Target, the PTS lactose/cellobiose transporter subunit IIA from Lactobacillaceae: MEKSTKSQELISVSMQIIMHAGNAKNLASSAFEAAKTKNFKKAQEQIDSARSEITSAHNAQTNIIQSEAKGVVYDYSPLFAHAQDTLMTISSEMNNIERMIEVLKILFEKEENYNE

Starting binder, a 119-residue nanobody: QLQLVETGGGLVKPGGSLRLSCVVSGFTYDDYLDAWVRQAPGKELEWVSVIYSKDGETYYEDSVKGRFTISTDNAKNTLYLQMSSLKPEDTAVYYCMRIVLTTYLQLYWGQGTQVTVSS

Here is the predicted structure of the unmutated complex.
């Protein structure tokens, strides 16, 4: 069916965005847990991995953007719109988690000074 | 509020079949998409299949097309994944997920059920 080709492409891209963004959220959450126990090396590794997942999510929609630039018309897809919103929301959450990790570093440095 | 509980996982030999169930309870909207996703050991989450609530349209990831069938029983608020011709590569934790298509995106996940395909 003609609609199924474009619909399947949009569904596939949307699910890829959601999965990559979700994986990024899990990695950022794990990074925060690692930072809470002073494991900042692991926290940074997990943040770096989360950033890579965000990049992969953005790249998943590249073919759609390129096709639209060439004149392909896609019907409005609520799932695709929500996938993009999810990516942006998780990107913002990740930025905030990075800030919270920095606060933990500062707090643990003060704690160590008091215990010397 | 919205809970999803998967059942039906287990150990099965290559070529075998298994049916996963996901019971959804709590508040629901009319416009949503249900999905099965999976995560194999040491690998990223990947989507498996989706079904739209409004029209029942289904979509499958290429690796499972022709072998897996997603369906729903609205009277029981249950999502199913019928898996057949199972391969060792299908070994993973399988999660059900509901994506509520409203003004705010809401993703609801189950806790997962293990499927192991091995001799």
């Amino acid at each position: 069916m003609e609609k199924s080709t474009k619909s399947q492409e949009l569904i596939s891209v949307s699910m890829q965005i959601i999965m990559h963004a979700g994986n990024a959220k899990n990695l950022a959450s794990s990074a925060f847990e690692a930072a809470k126990t002073k494991n900042f090396k692991k926290a940074q590794e997990q943040i770096d991995s989360a950033r890579s997942e965000i990049t992969s999510a953005h790249n998943a929609q590249t073919n759609i953007i390129q096709s639209e630039a060439k004149g392909v018309v896609y019907d409005y897809s609520p799932l695709f719109a929500h996938a993009q919103d999810t990516l942006m929301t998780i990107s913002s959450e990740m930025n905030n988690i990075e800030r919270m990790i920095e606060v933990l570093k500062i707090l643990f440095e003060k704690e160590e000074n008091y215990n010397e | 509020q919205l809970q999803l509980v998967e059942t039906g996982g287990g150990l099965v030999k290559p070529g075998g079949s298994l049916r996963l169930s996901c019971v959804v309870s709590g508040f629901t909207y009319d416009d949503y998409l249900d999905a099965w996703v999976r995560q194999a050991p040491g690998k990223e989450l990947e989507w498996v299949s989706v079904i739209y609530s409004k029209d029942g349209e289904t979509y499958y990831e290429d690796s499972v097309k022709g072998r897996f069938t997603i369906s729903t029983d609205n009277a029981k608020n249950t999502l199913y994944l019928q898996m057949s011709s199972l391969k060792p590569e299908d070994t993973a934790v399988y999660y059900c997920m509901r994506i509520v298509l409203t003004t705010y995106l809401q993703l609801y996940w189950g806790q997962g059920t293990q499927v192991t395909v091995s001799s």

The site is a largely helical surface of the target. I11, M15, I18, M19, P78 and L79 form a hydrophobic patch, accompanied by the more polar K25, H82, D85, T86 and T89 and by K3 on a loop. Numbering runs sequentially along each chain and follows no antibody scheme.

All structures and outcomes here come from computation, and none has been checked by experiment. Each variant edits the template, meaning the best binder so far, and is compared with it.

Problem: How does binding shift, if at all, with the Y52I/M97E variant?

Solution: Predicted binding shifts downward, and the starting binder remains the template. In it, Y52 of CDR2 rests on target I11, and M97 of CDR3 grazes target M15. The variant cannot be placed reliably. A charge beside the hydrophobic patch may be costly, but so may the loss of the aromatic ring.

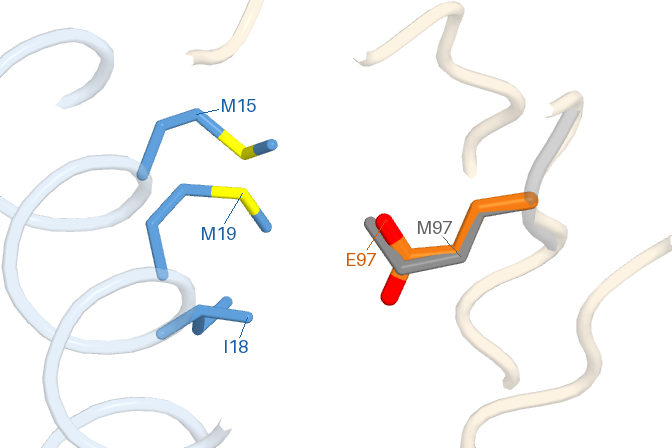
M97E overlaid on the template's pose near target M15, I18 and M19, with the old side chain gray, the new one orange and target residues blue. The close-ups each come from a single predicted structure, whose polar contacts are dashed; the text follows the consensus of the predictions, so the two can differ.

Problem: How is binding affected by L33Y/L101Y?

Solution: Positively, by prediction, and this variant becomes the template. Position 33 in CDR1 still meets target L79, and position 101 in CDR3 still meets target H82. Binder V50 gains target I11, while binder L105 loses target T86. A broader ring may cover its partner better, though neither edit can take the credit alone.

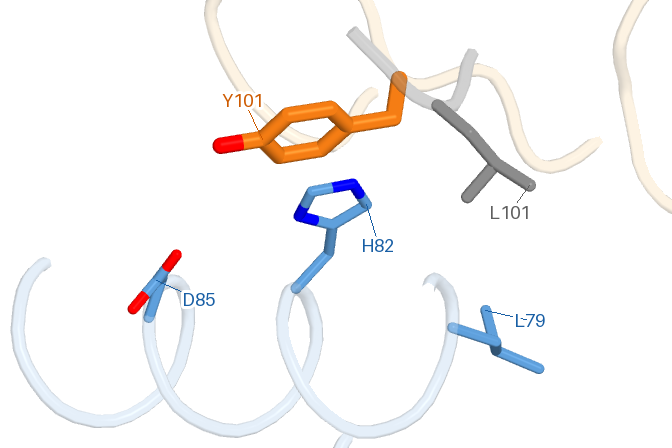
L101Y beside target L79, H82 and D85.

Problem: How does M97A/T102G alter the interaction between binder and target?

Solution: It leaves the modelled interaction about the same, so the template stays. Alanine gives up a faint contact with target M15, and position 102 has no lasting partner before or after. Both side chains seem to contribute little.

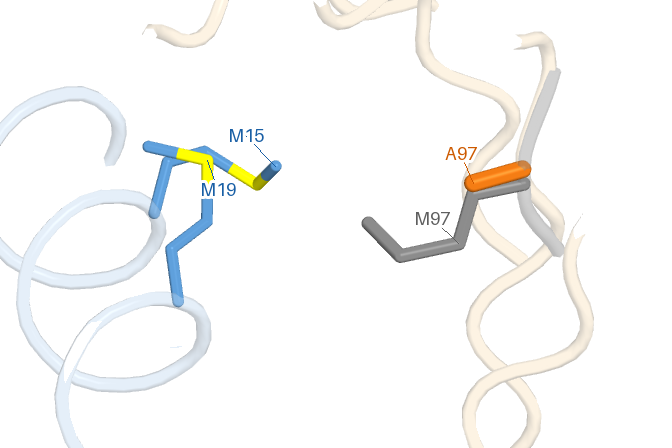
M97A near target M15 and M19.

Problem: Which way, if any, does binding shift with V50I/I99W/L107Y?

Solution: It shifts downward in the model. Binder I50 keeps target M15 but loses I11, binder W99 trades target L79 for I18, and binder Y107 moves from target I18 to G22. The whole binder repositions, suggesting that these larger side chains together do not fit the original arrangement.

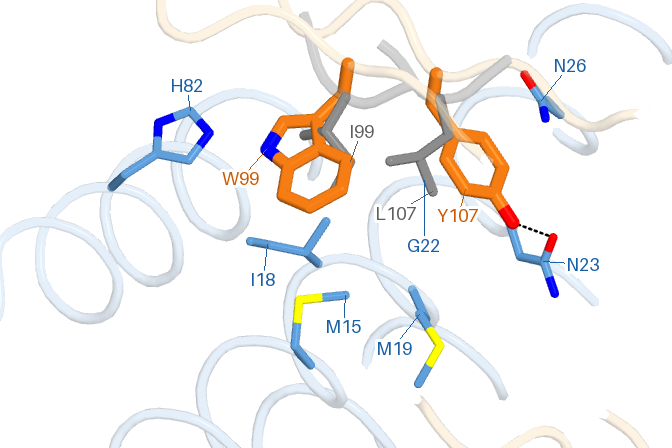
I99W and L107Y near target M15, I18 and G22, with the template overlaid on the new pose.

Problem: How is binding affected by Y104P?

Solution: Hardly at all, as computed, and the edit is not kept. The CDR3 tyrosine has no stable partner, whereas proline lies against target T89. Binder Y101 also gains packing and a hydrogen bond at target L79, yet these added contacts bring no clear benefit.

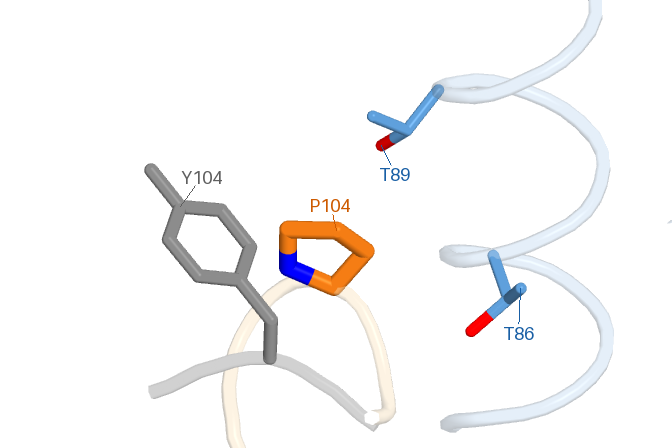
Y104P beside target T86 and T89.

Problem: What does Y33R/L105I do to the interaction?

Solution: The predicted interaction is greatly diminished. In the template, Y33 covers target L79, and L105 sits against target I18 and H82. The variant has no trustworthy bound arrangement. Arginine brings charge to a nonpolar contact and isoleucine branches closer to the backbone, so either could be responsible.

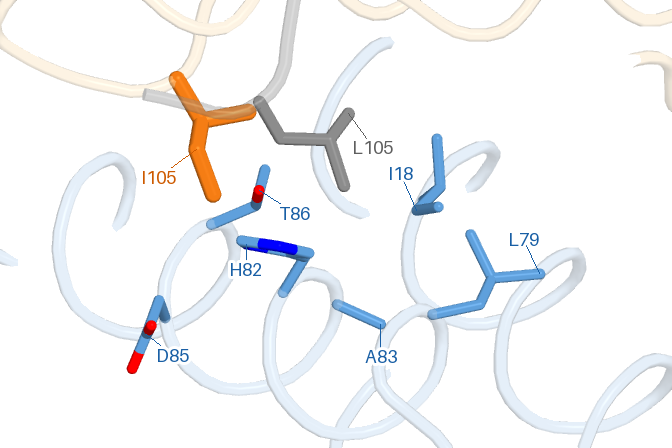
L105I among target I18, L79, H82 and T86.

Problem: Does binding shift with E57D/Y104P/L105N?

Solution: It is predicted to shift upward, making this the new template. Binder D57 brushes target K3, where glutamate had no steady partner. P104 nestles against target D85 and T89, and its backbone hydrogen-bonds to T86. N105 exchanges leucine's contacts with target I18 and H82 for a hydrogen bond from its own backbone to K25. Since Y104P alone is neutral, the gain appears to need at least one other edit, perhaps to reseat CDR3.

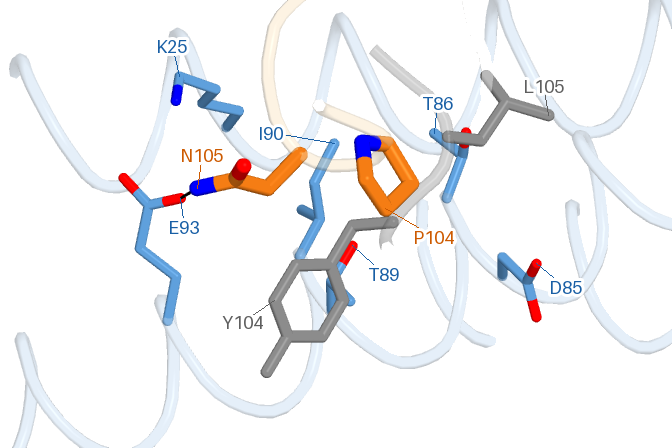
L105N and Y104P near target K25, D85, T86 and T89, with the previous template overlaid on the new pose.

Problem: How is binding affected by Y59M/P104N/N105D?

Solution: Very negatively, according to the model. In CDR2, M59 keeps target I11 but swaps K3 for Q8. Binder positions 104 and 105 both disengage, losing their hydrogen bonds, and binder W47 and V50 lose target I11. With both regions disturbed, the cause cannot be assigned to one edit.

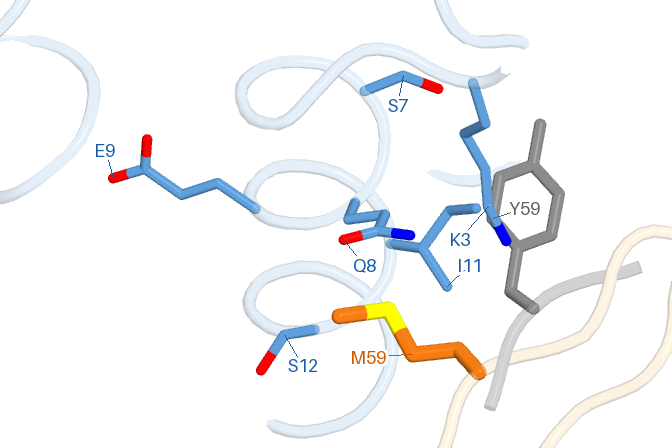
Y59M near target K3, S7, Q8 and I11.

Problem: How does V50S/Y101L alter the interaction?

Solution: The computed interaction is diminished. Binder S50 still touches target M15 but no longer I11, while L101 keeps the contact with target H82. Packing on target P78 and L79 also thins. A small polar serine plausibly suits the hydrophobic patch less well than valine, although this pair does not isolate it.

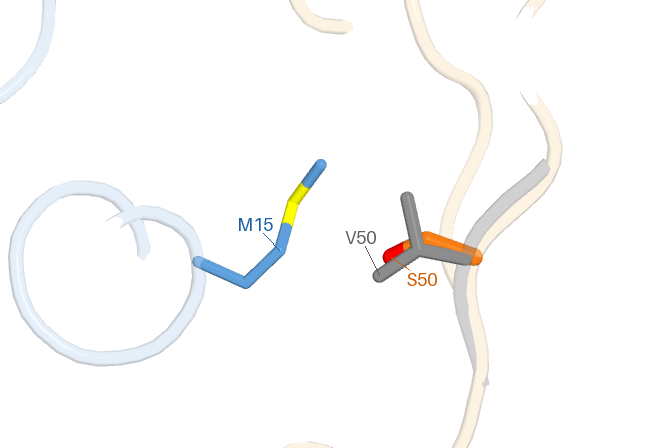
V50S beside target M15, with the template overlaid on the new pose.

Problem: How does binding shift, if at all, with Y101T?

Solution: Predicted binding does not really shift, and the template stands. Threonine retains target H82 and also reaches P78, so an aromatic ring appears unnecessary at binder position 101.

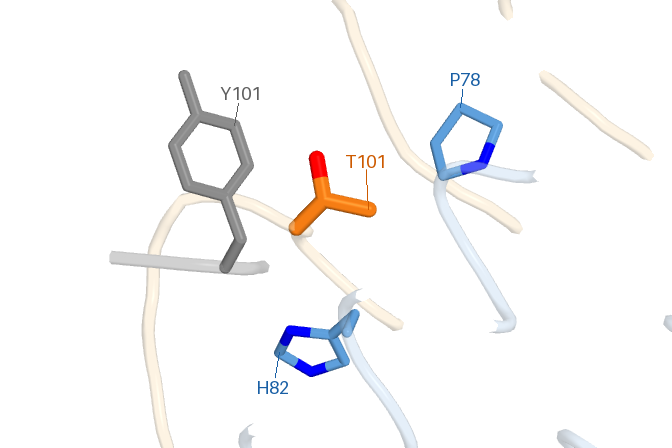
Y101T beside target P78 and H82.

Problem: What effect does V100A/P104I/N105G have on binding?

Solution: Little is expected, so the edits are left behind. Binder position 100 skims target H82 either way. I104 loses proline's hold on target T86 and T89 but leans on H82 and D85, which may compensate. G105 preserves the hydrogen bond to target K25, a backbone bond that needs no side chain.

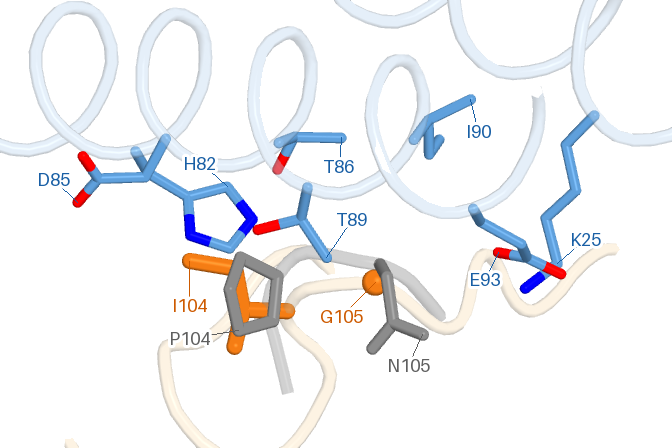
P104I and N105G near target K25, H82, D85 and T89.

Problem: How does T58A/Y101N/N105D change the interaction?

Solution: The modelled interaction is essentially unaltered, as is the template. Binder positions 58 and 105 keep their backbone hydrogen bonds to target K3 and K25, respectively. N101 only just reaches target H82, a loss possibly offset by binder D105 meeting target T89 and binder D57 forming a salt bridge with target K3.

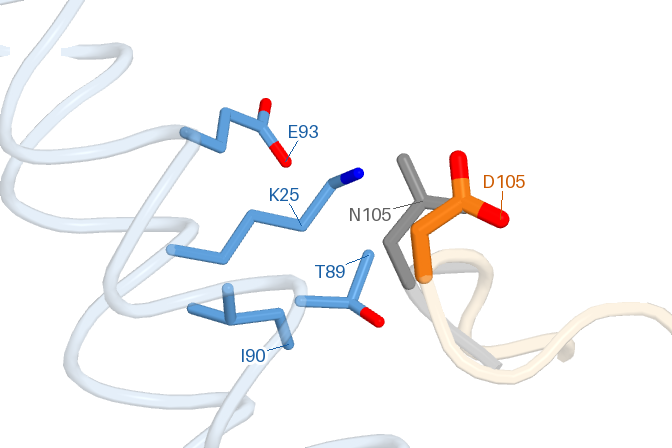
N105D near target K25, T89 and E93.

Problem: Does binding shift with Y33N/V50W/P104T?

Solution: It shifts sharply downward in the prediction, and no dependable pose emerges. The template uses Y33 against target P78 and L79, V50 against I11 and M15, and P104 against D85, T86 and T89. Lost nonpolar surface, crowding by tryptophan and a looser loop are all possible causes.

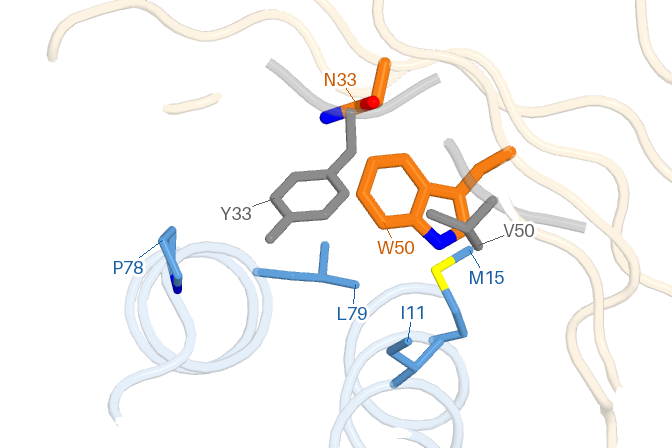
V50W and Y33N near target I11, M15, P78 and L79.

Problem: How is binding affected by V50S/Y101L/P104H?

Solution: Predicted binding suffers badly. Binder S50 again loses target I11, and L101 stays on target H82. H104 holds none of proline's contacts, and binder N105 loses its bond to target K25. The drop exceeds that of V50S/Y101L, which points to an added cost from histidine.

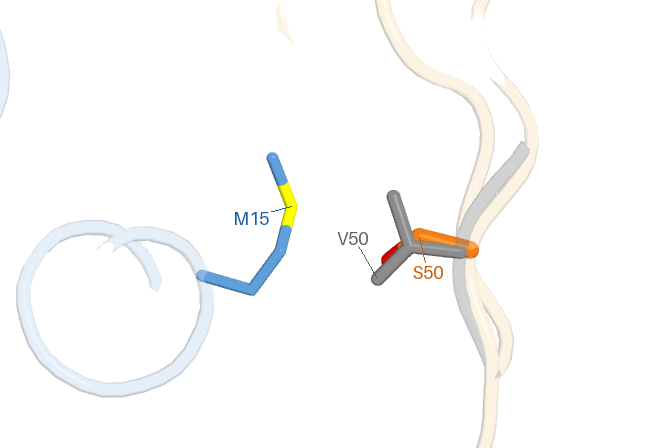
V50S next to target M15, with the template superimposed on this variant's pose.

Problem: What does P104F/N105L/L107I do to the interaction?

Solution: The interaction is expected to be diminished. Binder F104 finds no lasting partner, L105 exchanges the bond to target K25 for contact with H82, and I107 meets target I18 instead of G22. CDR3 seems to fall back toward its earlier arrangement, and the extra hydrophobicity does not make up for it.

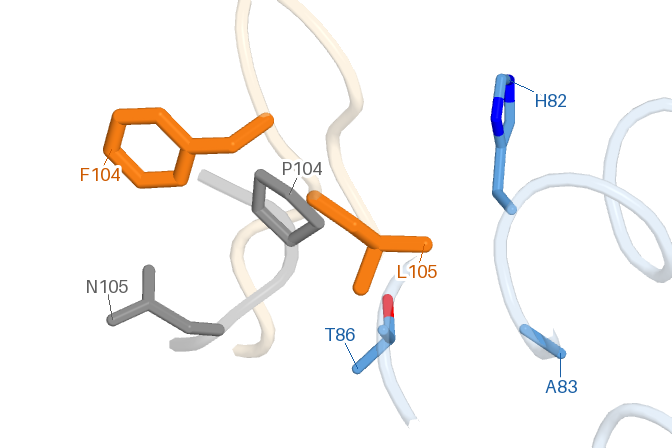
N105L and P104F near target H82, A83 and T86, with the template overlaid on the new pose.

Problem: Which way, if any, does binding shift with P104H alone?

Solution: It shifts downward, as modelled. Histidine forfeits the packing against target D85 and T89 and the backbone hydrogen bond to T86. Proline's compact, rigid ring probably helps seat the loop on this helix, though the I104 variant suggests that another aliphatic side chain can serve.

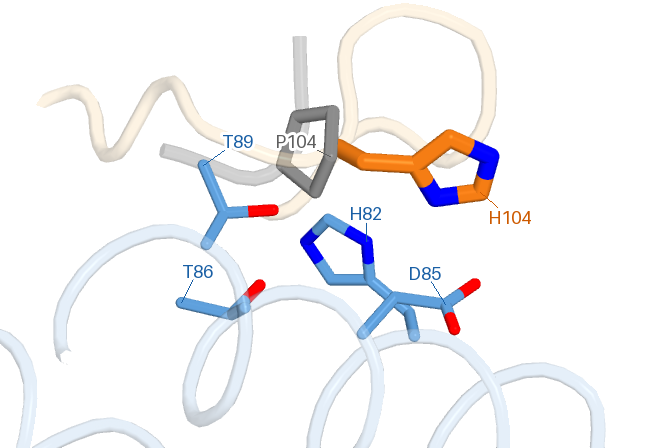
P104H beside target H82, D85, T86 and T89.

Problem: How is binding affected by Y101L alone?

Solution: Positively, in the prediction, and the edit is kept. Leucine lies against target H82 as tyrosine did, and binder Y52 gains target P78. Leucine may let its neighbours settle better, though the contacts explain the gain only partly. The result also implicates serine in the decline seen with V50S/Y101L.

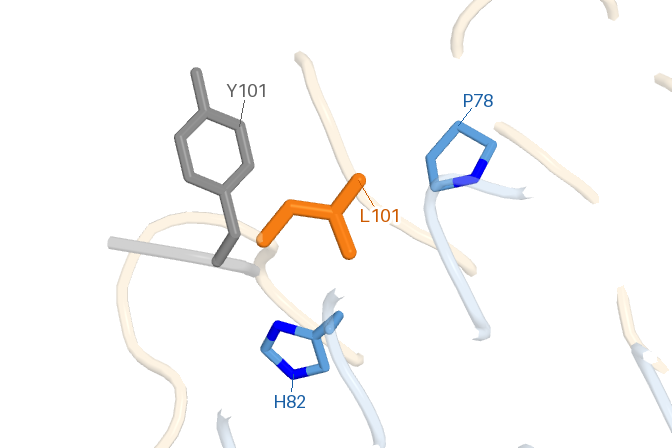
Y101L beside target P78 and H82.

The best design overall carries L33Y/E57D/Y104P/L105N, with position 101 back at its starting leucine, and is predicted to bind far better than the starting binder: QLQLVETGGGLVKPGGSLRLSCVVSGFTYDDYYDAWVRQAPGKELEWVSVIYSKDGDTYYEDSVKGRFTISTDNAKNTLYLQMSSLKPEDTAVYYCMRIVLTTPNQLYWGQGTQVTVSS

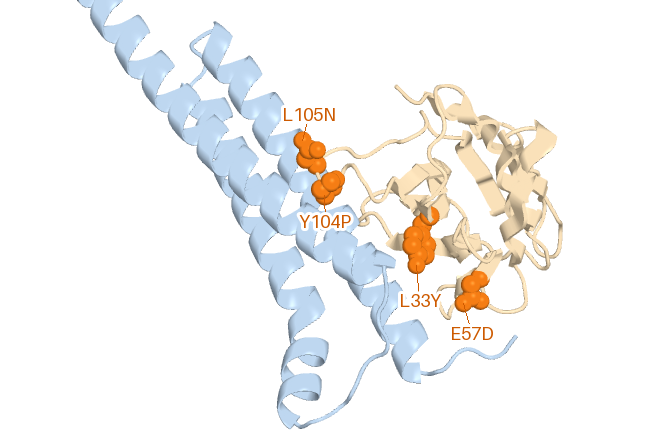
The final complex, with the target pale blue, the binder pale orange and the side chains that differ from the start as orange spheres.

The predictions favor a binder that covers the hydrophobic patch with well-sized, largely nonpolar side chains. Framework V37, L45 and W47 gather around target M19, while W47, V50 and I99 share target M15. Binder Y33 covers target P78 and L79, and Y59 spans target K3, S7 and I11. Against target H82, leucine does best of the residues tried at binder position 101.

On the polar side, the predictions favor proline at binder position 104, against target D85, T86 and T89, together with a residue at 105 whose backbone can reach target K25. Asparagine does this, and glycine or aspartate can in some combinations.

They disfavor histidine at binder position 104 and serine at 50. Less certainly, because these edits come only in groups, they also argue against charge at 33 or 97 and extra bulk at 50, 99 and 107.